The starting design is a nanobody with no reliably predicted way of sitting on its target, the plasmid maintenance system antidote protein VapI from Micrococcales. All structures and outcomes here are computed, with each mutation's effect inferred from the modelled interface rather than measured.

Target: MPNRNGSTLLDRTVAGEVRAEIARHRDVSVSHIAEALDIRRATLSARLNGHVPFSPSLLSDVAQLLGTSASALTARAEALIANSDRASA

Starting nanobody: QVQLQESGGGLVQPGGSLRLSCAASGSISRINSMGWYRQTPGNQRELVATINRVGKAKYADSLKGRFTISRENAENTVYLQMNSLKPEDTAIYYCKYTVLILGEGRVDYWGQGTQVTVSS

The predicted pose of the binder on its target:
């Protein structure tokens, strides 16, 4: 990876929301998603752990498999950040 | 239980075209792949094409762009457009539905097959 330090708070929060969405589906695992998208599990795991940002296309593909959208997951991440700022304030 | 209903096979002259369809019904999985295989007498089934849930396709190298797989997710239907057909394409074409099940791995369902015959 050319830039491991490129992940923002938003990028990491999106990764968290994808992980949460995966956890809501008892018929889905990280390995199933990676196989379904024809990518290595390690590639997907690096995005899920927040080490590397999701590209828009990968986020969209994963979201579609989970029955949602990249925009919905991003909106949830933004809302969590906004709530955290208020709680900190 | 998944049931597969194939259609579109038949007799066609060399150079002709056919479009195969396969609809999956029953206990449809969120994470699935659909595809087409073909078989001639005395041989094992060989891959023709697969397409995953997000529309990413793979083809057998030998098809050289003559065949196109596509899918309609709302109807759980996969299509195979076959152009420039040759006598060597004569085979039984099988629809395959593959699901990945947590803790069990890959589970494959197969259609009954549809005959494609390319003959002058």
């Amino acid at each position: 990876m050319p830039n491991r330090n490129g992940s923002t708070l938003l990028d990491r929060t999106v990764a968290g929301e994808v992980r949460a969405e995966i956890a809501r589906h008892r018929d889905v695992s990280v390995s199933h998603i990676a196989e379904a998208l024809d990518i290595r599990r390690a590639t997907l795991s690096a995005r899920l752990n927040g080490h590397v940002p999701f590209s828009p296309s990968l986020l969209s593909d994963v979201a579609q498999l989970l029955g949602t959208s990249a925009s919905a997951l991003t909106a949830r991440a933004e809302a969590l950040i906004a709530n955290s700022d208020r709680a900190s304030a | 239980q998944v049931q597969l209903q194939e259609s579109g096979g038949g007799l066609v002259q060399p150079g002709g075209s056919l479009r195969l369809s396969c609809a999956a019904s029953g206990s449809i999985s969120r994470i699935n792949s659909m595809g087409w295989y073909r078989q001639t007498p005395g041989n094992q089934r060989e891959l023709v094409a697969t397409i995953n849930r997000v529309g990413k396709a793979k083809y057998a190298d030998s098809l050289k762009g003559r065949f196109t797989i596509s899918r309609e997710n709302a109807e759980n239907t996969v299509y195979l457009q076959m152009n420039s057909l040759k006598p060597e394409d004569t085979a039984i074409y099988y629809c395959k539905y593959t699901v990945l099940i947590l803790g069990e791995g890959r589970v494959d369902y197969w259609g009954q097959g549809t005959q494609v015959t390319v003959s002058s």

Numbering runs sequentially along each chain. Mutations are always in the binder, and each candidate is built from and compared with the template, the best design so far.

## Candidate 1

Problem: Is K56Y predicted to improve on the template?

Solution: No, it is a step backward. Neither lysine nor tyrosine at this CDR2 position gives a dependable pose, so contacts cannot explain why.

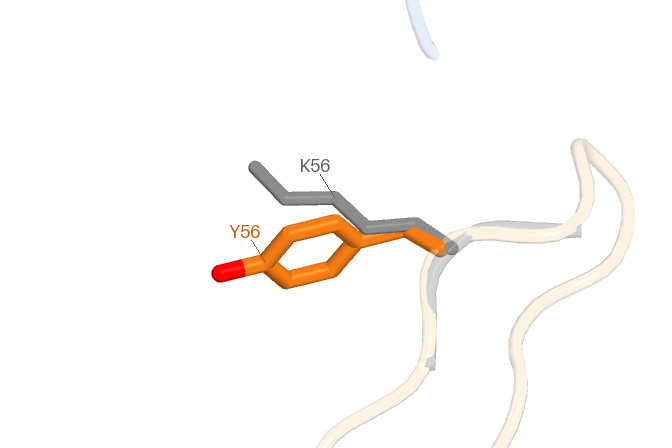
K56Y, with the old binder overlaid on the new pose and no target residue near enough to draw; close-ups show old side chains gray, new ones orange and target residues blue. Here and below, any dashes link polar atoms that lie close in one sampled model; the text counts only contacts that most of the models share.

## Candidate 2

Problem: Does I31F/T98S/L102N give better predicted affinity?

Solution: Yes, and it becomes the template. A pose emerges, with F31 in CDR1 against target V28, A36 and L65, a nonpolar patch suited to an aromatic ring. In CDR3, N102 meets target H32, while S98 makes no consistent contact. No single mutation can take the credit.

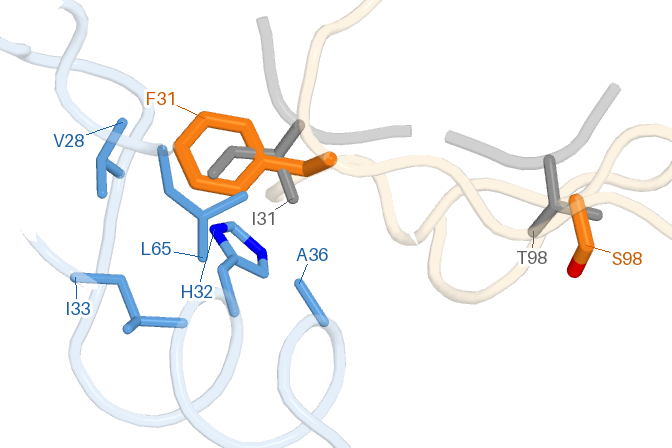
I31F and T98S, with target V28, H32, I33, A36 and L65.

## Candidate 3

Problem: Is V54W expected to help or harm binding?

Solution: It harms. V54 in CDR2 nestles against target L37, D61 and Q64. With tryptophan the pose becomes uncertain, perhaps because the ring is too bulky.

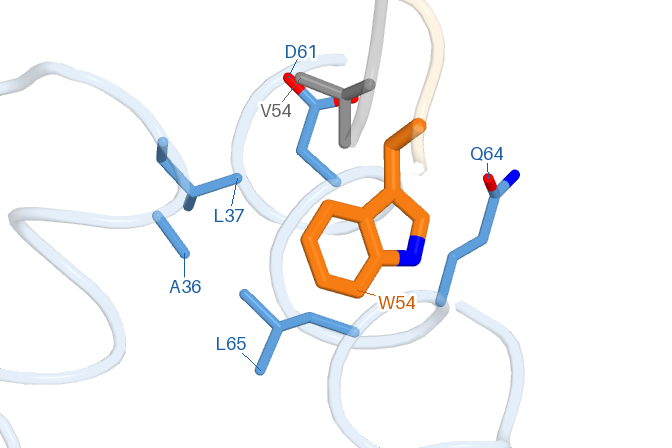
V54W, with target L37, D61 and Q64.

## Candidate 4

Problem: Would R106W be predicted to bind less well?

Solution: No, far better, and it is carried forward. This CDR3 position trades a salt bridge with target E35 for a hydrogen bond to it. Binder R30 gains contact with target G67, F31 reaches target I33, and K56 forms a salt bridge with target D38. Hydrogen bonds from binder R30 to target H25 and from binder N52 to the target A36 backbone disappear. The benefit may come from the whole interface resettling.

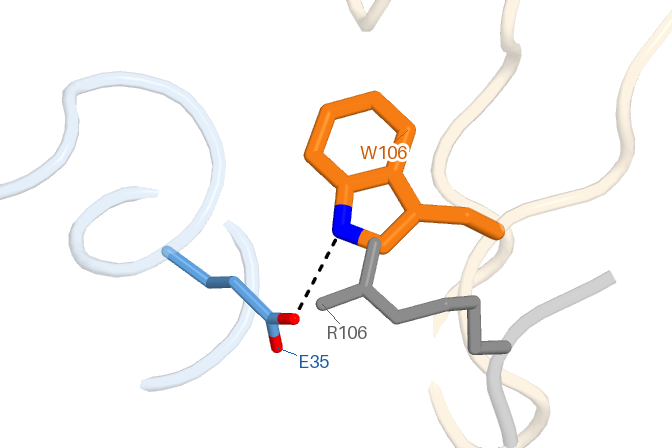
R106W, with target E35.

## Candidate 5

Problem: Is R53Y a predicted improvement?

Solution: Yes, and it joins the template. Arginine at this CDR2 position hydrogen-bonds to target Q64 and touches L65. Tyrosine gives up the bond but lies against both, and binder V54 gains contact with Q64. A broad ring seems to suit this surface.

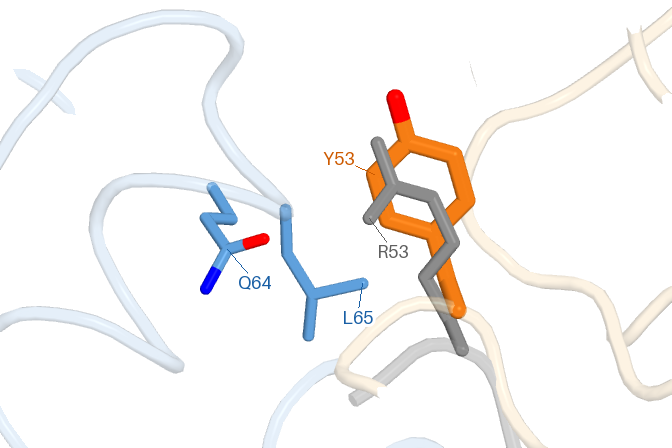
R53Y, with target Q64 and L65.

## Candidate 6

Problem: Does I101H raise the modelled affinity?

Solution: No, it is about equal, so I101 stays. Either side chain at this CDR3 position only grazes target H32, which probably leaves little to gain or lose.

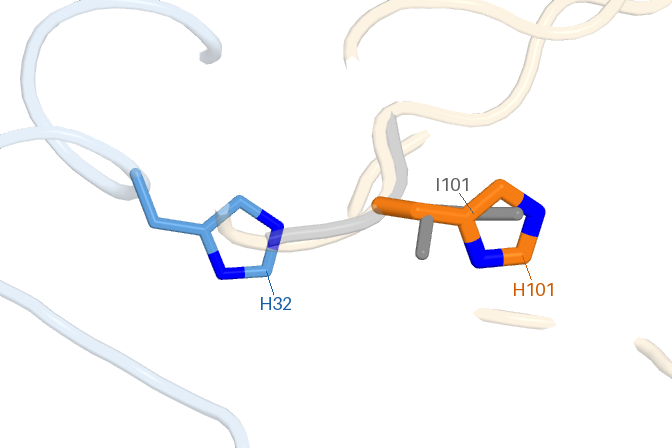
I101H, with target H32.

## Candidate 7

Problem: Does R30Y help or harm predicted binding?

Solution: It harms it greatly. R30 in CDR1 hydrogen-bonds to the backbone of target L65 and rests against L65 and G67. Tyrosine leaves no reliable pose, and may be unable to reproduce arginine's flexible reach.

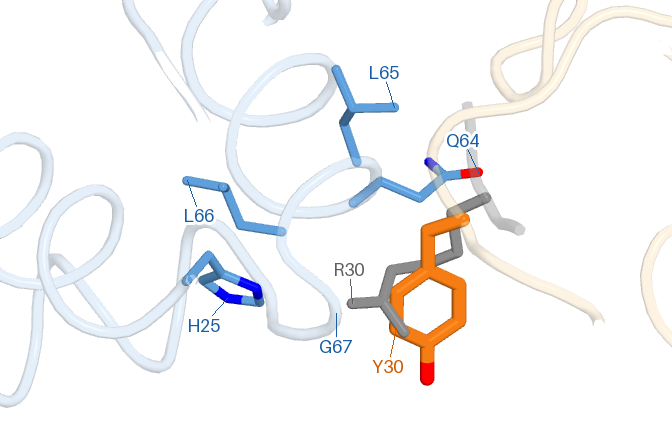
R30Y, with target L65, G67 and neighbors.

## Candidate 8

Problem: Would R30L be expected to bind less well?

Solution: Yes, less well. Leucine still touches target L65 but loses the backbone hydrogen bond and the G67 contact. Nonpolar contact alone appears insufficient.

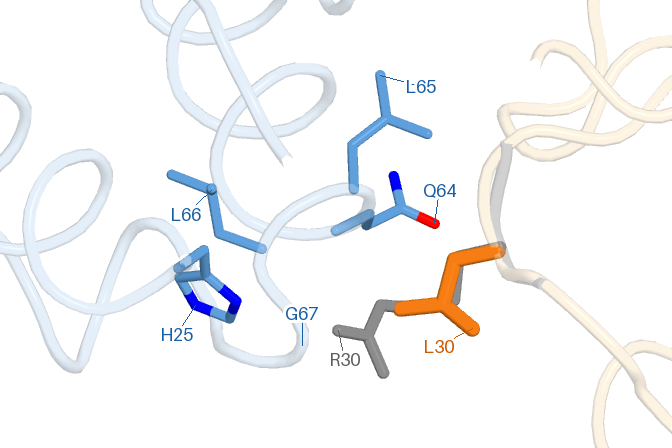
R30L, with target L65, G67 and neighbors.

## Candidate 9

Problem: Is R30Q predicted to beat the template?

Solution: No, it is a large step backward, with no settled pose. Glutamine can donate hydrogen bonds but is shorter and uncharged, suggesting that arginine's length or charge matters near target L65.

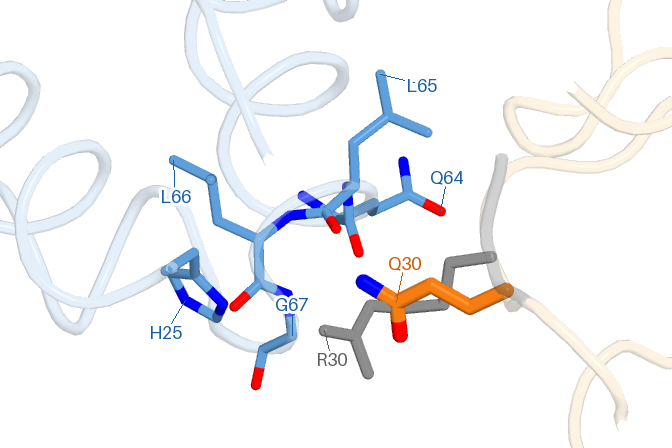
R30Q overlaid on the template's pose, with target L65, G67 and neighbors.

## Candidate 10

Problem: Does R30M/K56L/L100E give better computed affinity?

Solution: No, far poorer, and the pose is no longer dependable. The mutations remove R30's hydrogen-bonding group and K56's charge partner for target D38. In CDR3, L100 lies against target H32, E35 and A36, with a backbone hydrogen bond to H32, so glutamate there might be repelled by E35. The effects cannot be separated.

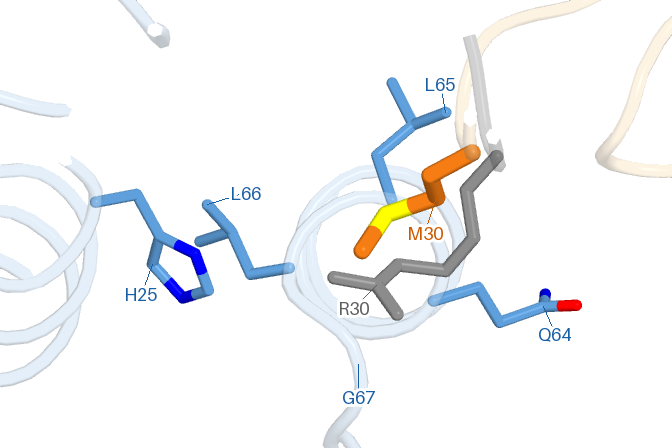
R30M overlaid on the template's pose, with target L65, G67 and neighbors.

## Candidate 11

Problem: Is V54I modelled as helping or harming binding?

Solution: Harming. Isoleucine touches the same target residues as valine, L37, D61 and Q64, so the contacts do not explain the loss. Together with the tryptophan result, it suggests little spare room.

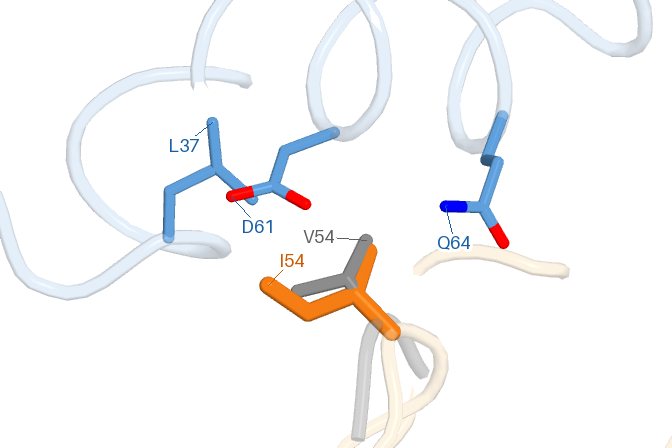
V54I, with target L37, D61 and Q64.

## Candidate 12

Problem: Would F31Y/K56R/L100N weaken predicted binding?

Solution: Yes, greatly. Y31 gains a hydrogen bond to the target L65 backbone but loses I33 and A36. R56 keeps the salt bridge to target D38 and adds a bond to its backbone. N100 retains the backbone bond to target H32 but loses leucine's packing, and binder N102 loses its hold on target D27, S29 and H32. The new polar contacts apparently fail to compensate, though no one mutation can be blamed.

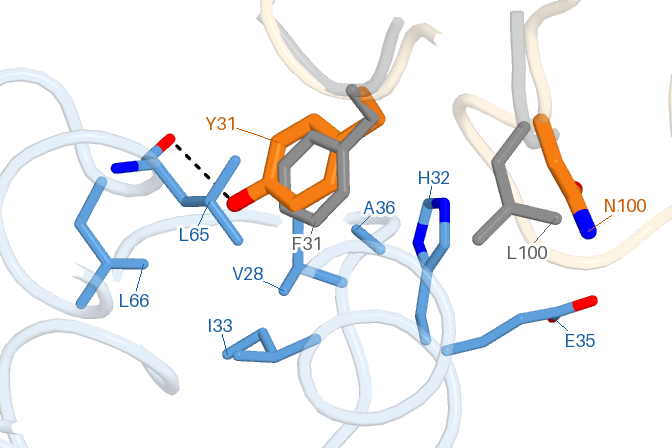
F31Y and L100N, with target V28, H32, I33, E35, A36 and L65.

## Candidate 13

Problem: Is N52F/V54R/W106A a predicted improvement?

Solution: No, it is far worse, with no trustworthy pose. N52 in CDR2 only brushes target A36 and L37. Phenylalanine adds bulk there, arginine may crowd valine's site, and alanine cannot make W106's hydrogen bond to target E35. Any of these could contribute.

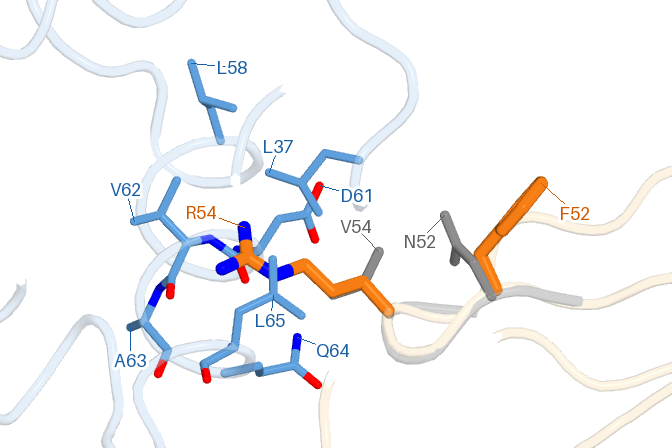
V54R and N52F overlaid on the template's pose, with target L37, D61, Q64 and neighbors.

## Candidate 14

Problem: Does F31Y/I101N/N102Q give better expected affinity?

Solution: No, poorer. Y31 again bonds to the target L65 backbone and loses I33, while N101 makes no lasting contact. The longer Q102 merely skims the target, giving up N102's hydrogen bonds to S29 and the D27 backbone. Those losses plausibly matter, but none is isolated here.

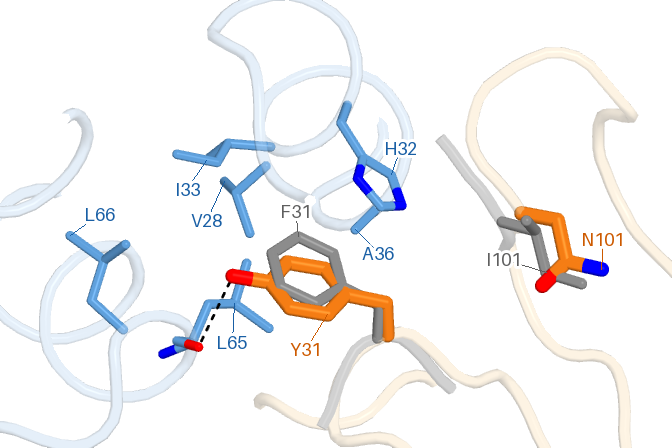
F31Y and I101N, with target V28, H32, I33, A36 and L65.

## Candidate 15

Problem: Does N102L help or harm modelled binding?

Solution: It harms it severely. Restoring leucine removes the hydrogen bonds to target D27 and S29, and the side chain lies instead against target H25, V28 and L66. Binder Y53 also loses target Q64. As with glutamine, the result suggests this loop needs asparagine's short, polar side chain.

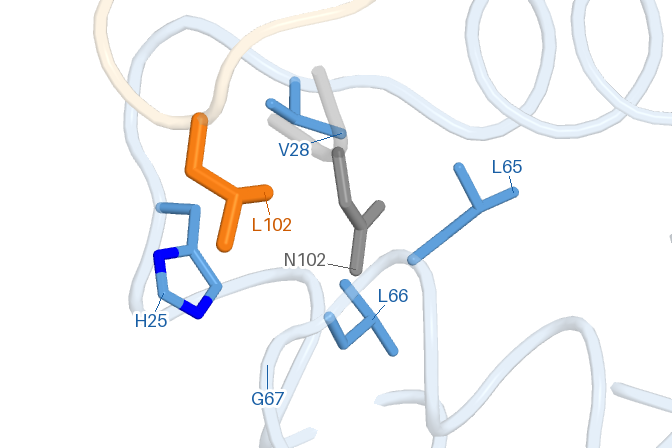
N102L, with the old binder overlaid on the new pose, beside target H25, V28 and L66.

## Candidate 16

Problem: Is Y53N predicted to bind worse?

Solution: Yes, much worse. N53 makes a backbone hydrogen bond to target Q64 but loses the ring's contact with Q64 and L65. Binder K56 switches its salt bridge from target D38 to D61, and binder L100 loses its bond to target H32. The ring may help position the whole interface.

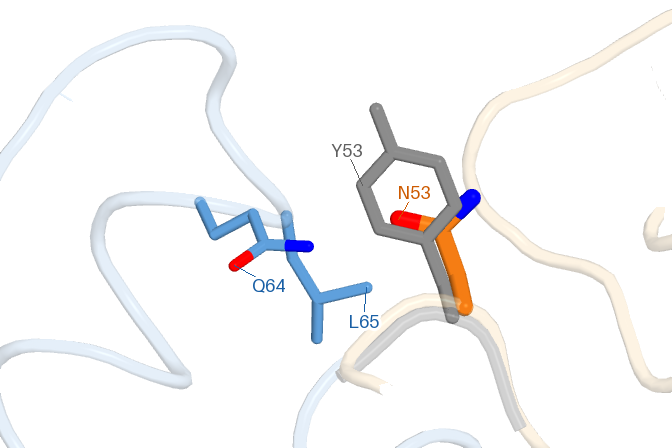
Y53N, with target Q64 and L65.

## What the target wants

The best design is candidate 5, carrying I31F/R53Y/T98S/L102N/R106W. It has a confidently modelled interface and is predicted to bind far better than the start.

Final nanobody: QVQLQESGGGLVQPGGSLRLSCAASGSISRFNSMGWYRQTPGNQRELVATINYVGKAKYADSLKGRFTISRENAENTVYLQMNSLKPEDTAIYYCKYSVLINGEGWVDYWGQGTQVTVSS

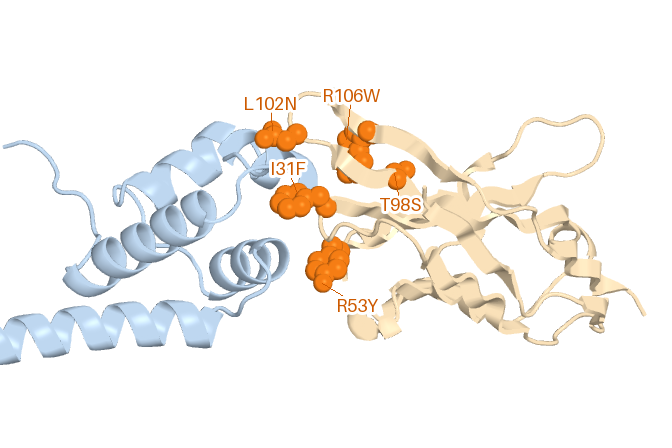
The final complex, target pale blue and binder pale orange, with side chains that differ from the start as orange spheres.

The predictions favor a nonpolar core, with binder F31 against target V28, H32, I33, A36 and L65, and binder L100 against target H32, E35 and A36. Beside it, they favor an aromatic ring at binder 53 across target Q64 and L65, and a compact valine at binder 54 near target L37.

Around this core, they favor specific polar partners: binder R30 for the target L65 backbone, N102 for target D27 and S29, and W106 for target E35. Binder K56 and K58 both pair with target D38, though K58 is untested. Position 101 tolerates histidine.

The predictions disfavor replacing R30 or N102, enlarging V54, or shrinking Y53 to asparagine. More polar residues at binder 31 and 100 also fare poorly, although they appear only alongside other mutations.